# Substitutions in a minibinder against a Chloroflexota phosphatase domain protein

The target is a phosphotyrosine protein phosphatase I domain-containing protein from Chloroflexota.

Target sequence: MPTVLFICTANMCRSPLAEVIFRDLLRQRGQQSGWQVESAGVFALRGEPATELSRRVAAERRLDLSSHRSKPADAERLQRADLVLVMEPGHRELLLEEHPQFADRVYLLTEMAGESGSVDDPVGTTLENYRQTADRLTELLTRGFDRIRELAVGASNSGGAEAA

Starting binder sequence: QSEILRLLKRFVKYFFSGRRLSREERRFERKLRNIRSLSEEEREELLEAVRELKKEMREAGEPRDGYAMLIYIERALERAR

The predicted pose of the binder on its target:
């Protein structure tokens, strides 16, 4: 059973949105029960709800972030993840400074869709910017779905299997 | 400037650089990551420092990473009040 971990800075906007959007994409494709989907932050204050505007944007898409609580990208979570998807190159750098052993599983989310670069943080800006962020996440996850599955399933089979 | 503001400035500056944090800075980082473990007085002092640093960074045109981090910290402190 593959595990995908989405990471942003605070785990209060981009990564919770990516988590629920990807979980919904899996549901639409009849695959949800075969996956674990999680999110965390490179600097997360523990136990904080998603931002109000993030919850609002999710609700507009009939997705529910009301139970989300922020959590750190610690070694335990990184170890459980078959694939780690970060929003910015700086997130990858921060993770691997503390946890270099996970380098092979950490990618930019944009790389799943054949792009490079960041998904910008809308915090402190307008609701419309939050909507654009959610739309961008949906686009990337949709276009990158097959690549995400390939990497996460491939890692799940090699990383978690006992030798036969 | 207060000790909390000094530590906060150093932490924000070095967190995104990837530099190794001192023992003092790591202890401060742990407090930031779990603000509800702080006393009400400690949270109010931290909130004042966060607001001061946000003002300084906005006026100086500093990088968005640090500024965004401060927005998240401020919101958590306000919610804990």
């Amino acid at each position: 059973m593959p595990t995908v971990l989405f990471i942003c800075t605070a785990n209060m906007c981009r990564s919770p949105l990516a988590e629920v959007i990807f979980r919904d994409l899996l549901r639409q494709r009849g695959q949800q029960s075969g996956w674990q989907v999680e999110s965390a932050g490179v600097f997360a204050l523990r136990g904080e709800p998603a931002t109000e505007l993030s919850r609002r944007v999710a609700a507009e898409r009939r997705l529910d972030l009301s139970s989300h609580r922020s959590k750190p990208a610690d070694a335990e979570r990184l170890q459980r993840a078959d694939l780690v998807l970060v929003m910015e190159p700086g997130h990858r750098e921060l993770l691997l400074e503390e946890h270099p052993q996970f380098a092979d599983r950490v990618y930019l989310l944009t790389e799943m869709a054949g792009e490079s670069g960041s998904v910008d943080d809308p915090v402190g800006t307008t609701l419309e910017n939050y909507r654009q962020t959610a739309d961008r996440l949906t686009e990337l996850l949709t276009r990158g779905f097959d690549r995400i599955r390939e990497l996460a399933v491939g890692a799940s089979n090699s990383g978690g299997a006992e030798a036969a | 400037q207060s000790e909390i503001l000094r530590l906060l400035k150093r932490f924000v500056k070095y967190f995104f650089s990837g530099r190794r944090l001192s023992r003092e800075e790591r202890r401060f980082e742990r407090k930031l990551r779990n603000i509800r473990s702080l006393s009400e007085e400690e949270r109010e002092e931290l909130l004042e420092a966060v607001r001061e640093l946000k003002k300084e960074m906005r006026e100086a045109g500093e990088p968005r990473d640090g500024y965004a981090m401060l927005i998240y910290i401020e919101r958590a402190l306000e919610r804990a009040r």

All structures and binding effects described here come from computational prediction, not from laboratory measurement.

## 1. R26V

In variant R26V, predicted target binding is about preserved. Binder R26, in helix 2, forms a salt bridge with target E98, while valine makes no stable contact. The bridge therefore seems to contribute little. The starting design remains the current lead.

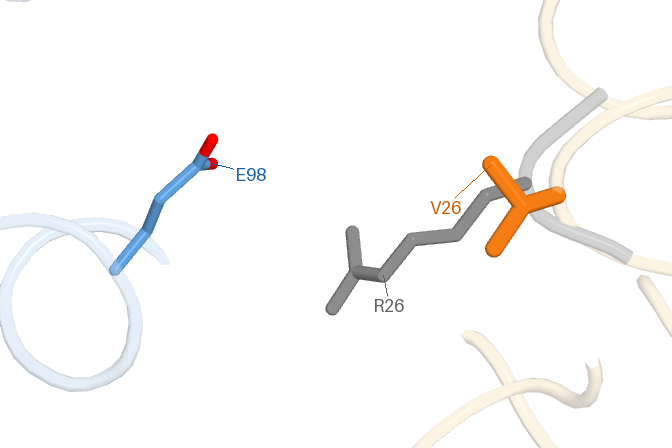
R26V near target E98, with the old side chain in gray, the new one in orange and the target residue in blue. These views use one predicted model apiece and draw its polar contacts as dashes; the text goes by what most predictions agree on, which may be fewer bonds.

## 2. F15Y/M57L

Grafting F15Y/M57L onto the current lead loosens its predicted grip on the target. Binder F15, in helix 1, rests against target F43 and L94. Tyrosine keeps these contacts and adds a hydrogen bond to the target V42 backbone. Binder position 57, in helix 3, has no lasting target contact with either side chain. Burying a hydroxyl may cost more than the bond repays, but an internal effect of M57L is also possible. Neither is kept.

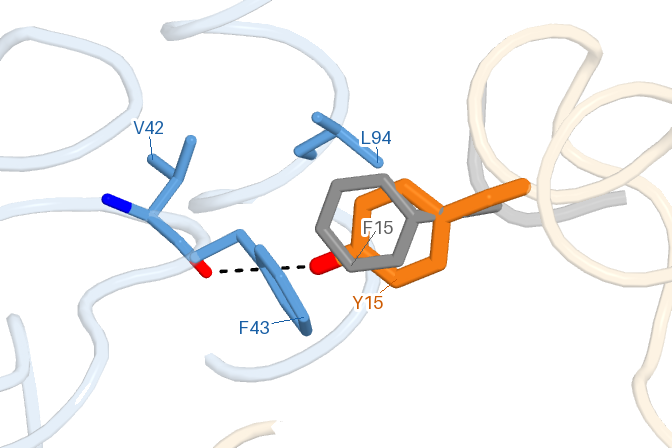
F15Y with target V42, F43 and L94.

## 3. D65P

With D65P in place, the target is predicted to be engaged better than by the current lead. Binder D65, at the start of helix 4, sits near the like charge of target E88. Proline makes no stable target contact, but it probably relieves that repulsion and may suit the first turn of the helix. The gain comes despite loss of the bridge from binder R26 to target E98. This variant becomes the current lead.

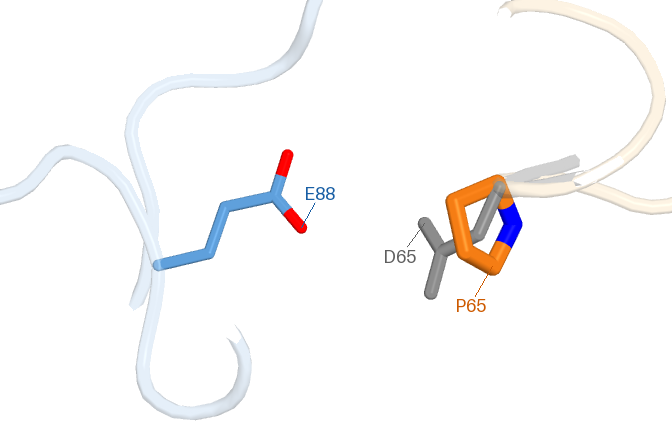
D65P beside target E88.

## 4. V12L/I73M

Relative to the current lead, V12L/I73M greatly weakens the predicted association. Binder I73, in helix 4, lies against target F43 and L45, whereas methionine retains only F43. Binder position 12, in helix 1, has no stable target contact before or after.

Elsewhere, binder R64 loses its hydrogen bonds to the backbone of target D121 and V123. New contacts from binder E29 to target F43 and binder M69 to target L45 apparently do not compensate, nor does the restored R26 bridge. This variant alone cannot apportion the loss, and the pair is dropped.

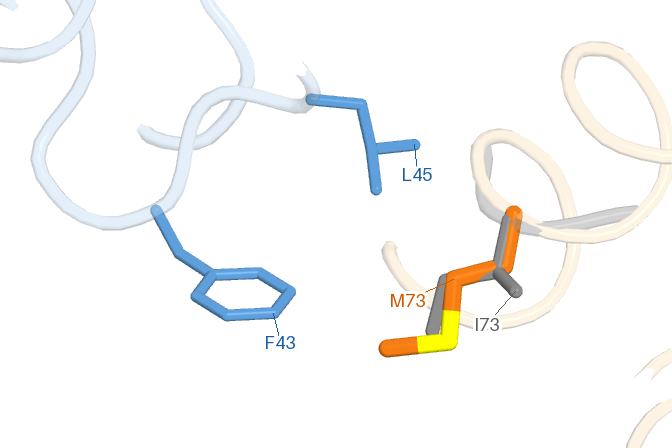
I73M with target F43 and L45.

## 5. A68K

As a variant of the current lead, A68K is a weaker predicted binder. Binder A68, in helix 4, only grazes target D121 and V123. Lysine lies against them and hydrogen bonds to the D121 backbone. However, binder R64 loses its bonds to that same loop, and binder F16 loses contact with target L94. The lysine seems to compete for a site that arginine already serves, and it is not kept.

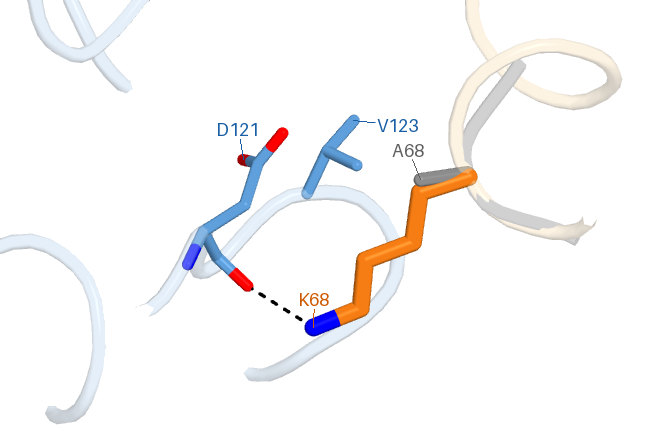
A68K with target D121 and V123.

## 6. R64V

In variant R64V, predicted target binding is sharply diminished. From the loop before helix 4, binder R64 hydrogen bonds to the backbone of target D121 and V123. The short, nonpolar valine cannot replace these bonds, and binder R79 also loses its bond to the target G47 backbone. This suggests that R64 is an important anchor, and the arginine stays.

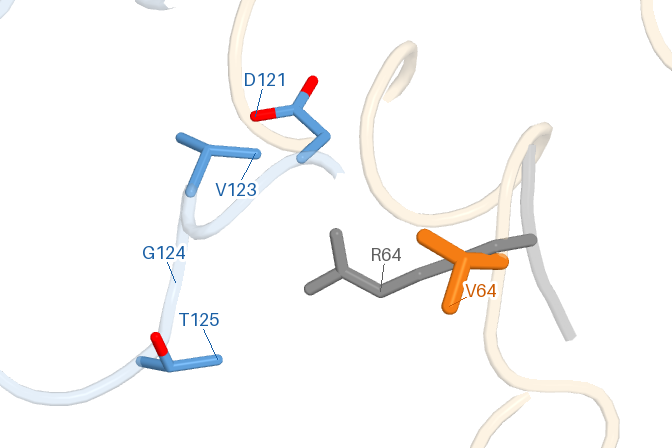
R64V with target D121, V123, G124 and T125.

## 7. I73M

Adding I73M alone to the current lead loosens its modelled grip. Methionine again keeps target F43 but gives up L45, and the bond from binder R79 to target G47 disappears. Branched isoleucine appears to fit this hydrophobic patch better, and it is retained. The loss is smaller than with V12L/I73M, suggesting that V12L adds to the damage in that pairing.

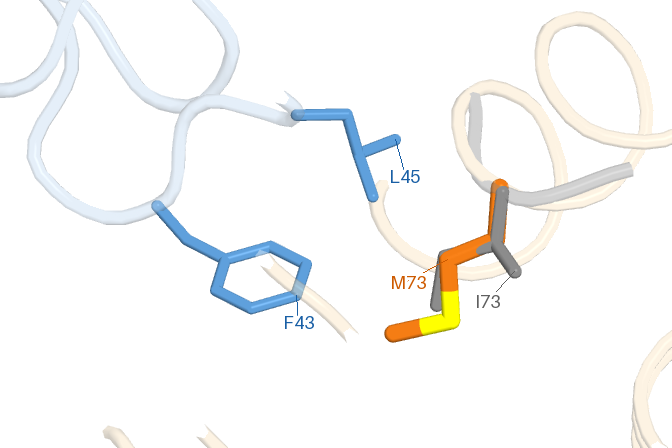
I73M beside target F43 and L45.

## 8. L5A/A68K

With L5A/A68K in place, computed engagement of the target is worse than for the current lead. Binder position 5, in helix 1, makes no persistent target contact in either form. K68 again binds along target D121 and V123 while binder R64 lets go of them, and binder R79 loses its bond to target G47. The resemblance to A68K alone points to the same competition, although L5A is not tested separately. Both are discarded.

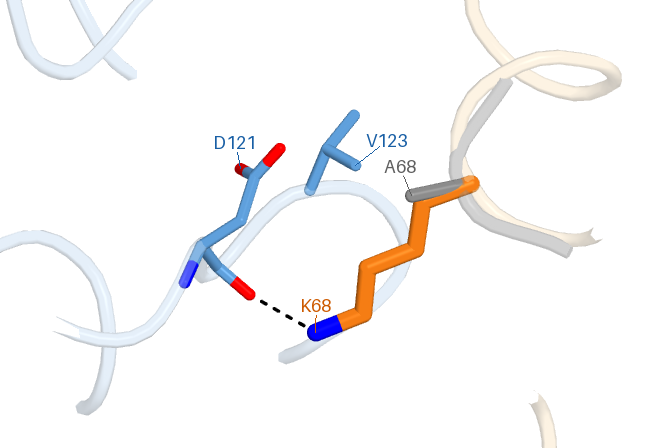
A68K next to target D121 and V123.

## 9. S17A/R75I

Relative to the current lead, S17A/R75I strengthens the predicted association. Binder R75, in helix 4, merely brushes target T51, V123, G124 and Y130, while isoleucine settles against target M12. Binder R79 exchanges its bond to the target G47 backbone for bonds to the P49 and A50 backbone, though it also comes near the positive target R55.

A hydrophobic partner for M12 is a plausible source of the gain. Still, S17A in helix 1 could help by stabilizing the helix, even though neither side chain holds a target contact. The pair joins D65P in the current lead.

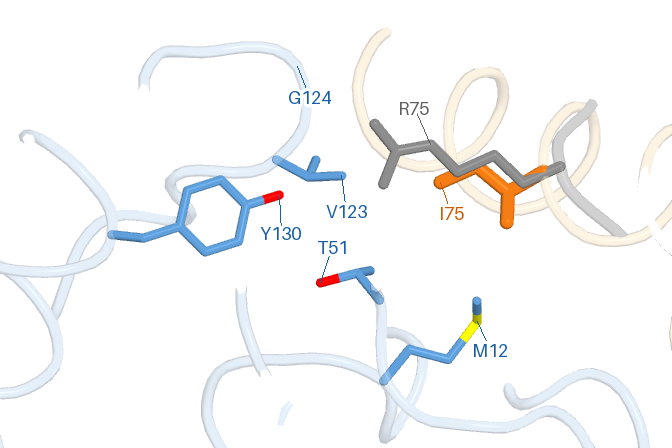
R75I with target M12, T51, V123, G124 and Y130.

## 10. G66E

In variant G66E, computed target binding is essentially preserved. Neither glycine nor glutamate at this helix 4 position forms a lasting target contact. Binder Y72 gains contact with target C13 and binder F16 loses contact with target T9, with no evident net effect. The current lead stands.

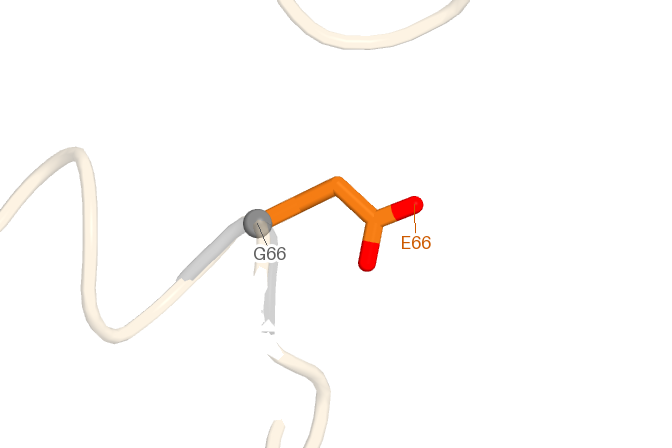
G66E, with no target residue close enough to be drawn.

## 11. R79V

Grafting R79V onto the current lead loosens its expected hold on the target. Binder R79, in helix 4, forms a salt bridge with target E48, leans on P49 and hydrogen bonds to the P49 and A50 backbone. Valine does none of this. Among other shifts, binder R64 loses its bond to target D121, and binder R33 moves a hydrogen bond from the backbone of target V42 to that of A44. R79's interactions apparently outweigh any repulsion from target R55, and it is retained.

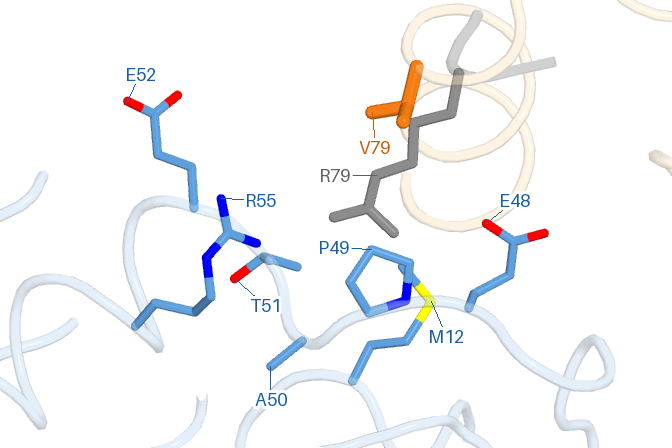
R79V with target M12, E48, P49, A50, T51, E52 and R55.

## 12. V12L/S37D

With V12L/S37D in place, the target is predicted to be engaged about as well as by the current lead. Binder S37, in a loop, has no stable target contact. Aspartate forms a salt bridge with target R46, and binder N34 gains a hydrogen bond to the same residue. Binder L12 again lacks a lasting target contact. The new polar contacts may be worth little in competition with water, or V12L may offset them. Neither substitution is adopted.

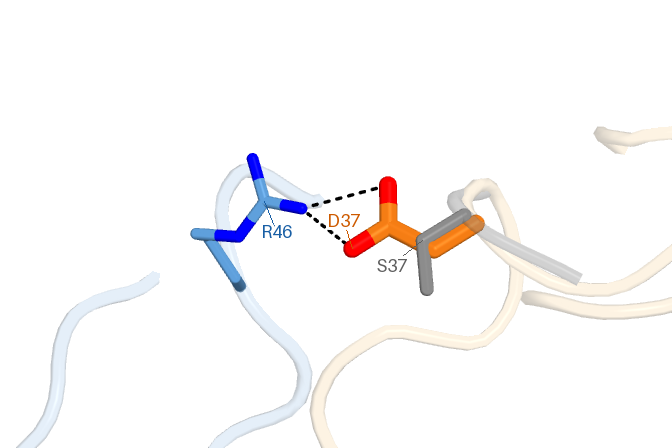
S37D with target R46.

## 13. R6K

Relative to the current lead, R6K does not appreciably alter the modelled association. This helix 1 substitution conserves the positive charge, and neither side chain holds on to the target. Binder F16 loses contact with target T9 at no apparent cost. The current lead is unchanged.

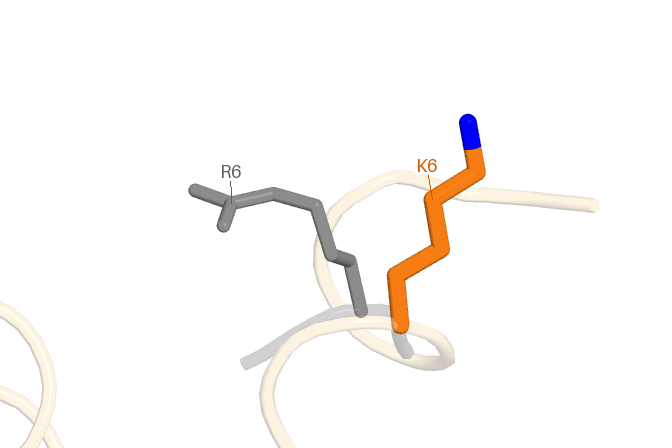
R6K, with no target residue near enough to appear.

## 14. S37D/A68K

As a variant of the current lead, S37D/A68K is predicted to be a roughly equally effective binder. Binder D37 and N34 again engage target R46. Binder K68 again contacts target D121 and V123 as R64's bonds to them disappear. Since the earlier A68K variants fare worse, S37D may be compensating here. However, the current lead now also carries S17A/R75I, so the comparison is uncertain. The pair is not kept.

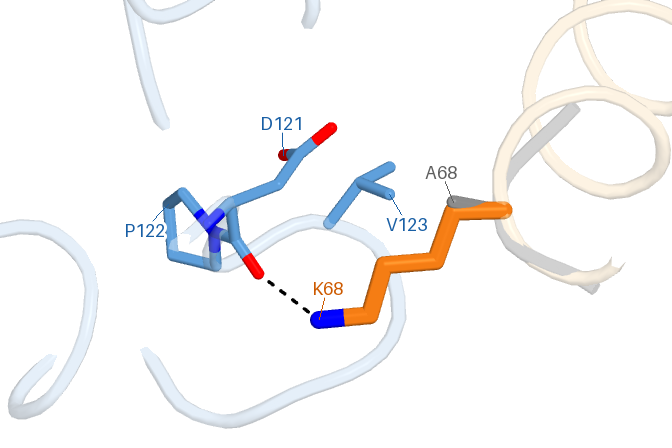
A68K with target D121, P122 and V123.

## 15. A76L/R79E

In variant A76L/R79E, predicted target binding is greatly diminished. In helix 4, binder A76 touches target E48, and leucine extends this contact to M12 and L45. Glutamate at binder position 79 forfeits the arginine's salt bridge and backbone bonds and puts a negative charge beside target E48. Binder R33 also loses its backbone bond with target R46, and binder Y72 loses contact with target T51.

Charge reversal is a likely cause, consistent with the milder loss for R79V, but crowding by L76 cannot be excluded. Both substitutions are dropped.

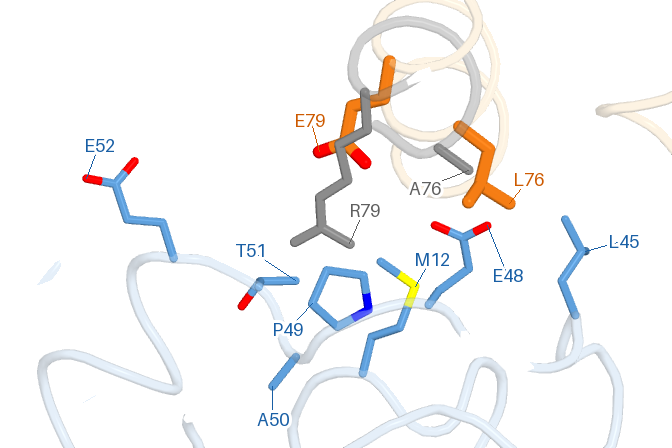
R79E and A76L with target M12, L45, E48, P49, A50, T51 and E52.

## The final design

The best design overall is variant 9, which carries S17A/D65P/R75I. It is predicted to bind far better than the starting design, and its interface is modelled with confidence.

Final binder sequence: QSEILRLLKRFVKYFFAGRRLSREERRFERKLRNIRSLSEEEREELLEAVRELKKEMREAGEPRPGYAMLIYIEIALERAR

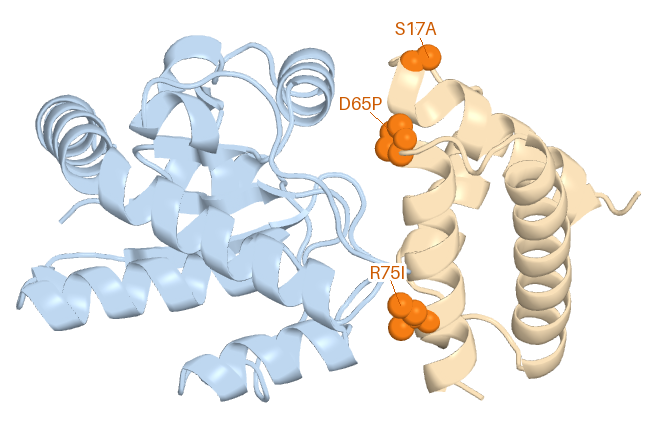
The final complex, with the target in pale blue, the binder in pale orange and side chains that differ from the start as orange spheres.

## What this target wants from a binder

The predictions favor hydrophobic cover for target F43, supplied by binder F11, F15, L32, M69 and I73, with F15 and F16 also meeting target L94. Isoleucine is preferred to methionine at binder position 73. Binder Y72 sits among target A10, M12, T51, D121 and V123 and hydrogen bonds to D121. Binder R33 bonds to the target backbone around F43, and binder R36 pairs with target E48. Of these positions only 15 and 73 are varied, so the other roles rest on modelled contacts alone.

The clearest preferences are for arginine at binder position 64, reaching the backbone of target D121 and V123, and at position 79, reaching target E48, P49 and A50. The predictions also favor proline over aspartate at binder position 65, near target E88, and isoleucine at position 75 against target M12, tested only together with A17.

They argue against replacing either anchoring arginine with a short nonpolar residue, placing acidic side chains near target E48 or E88, and introducing a lysine at binder position 68 that competes with R64. Extra contacts do not reliably improve predicted binding, especially when they displace existing ones.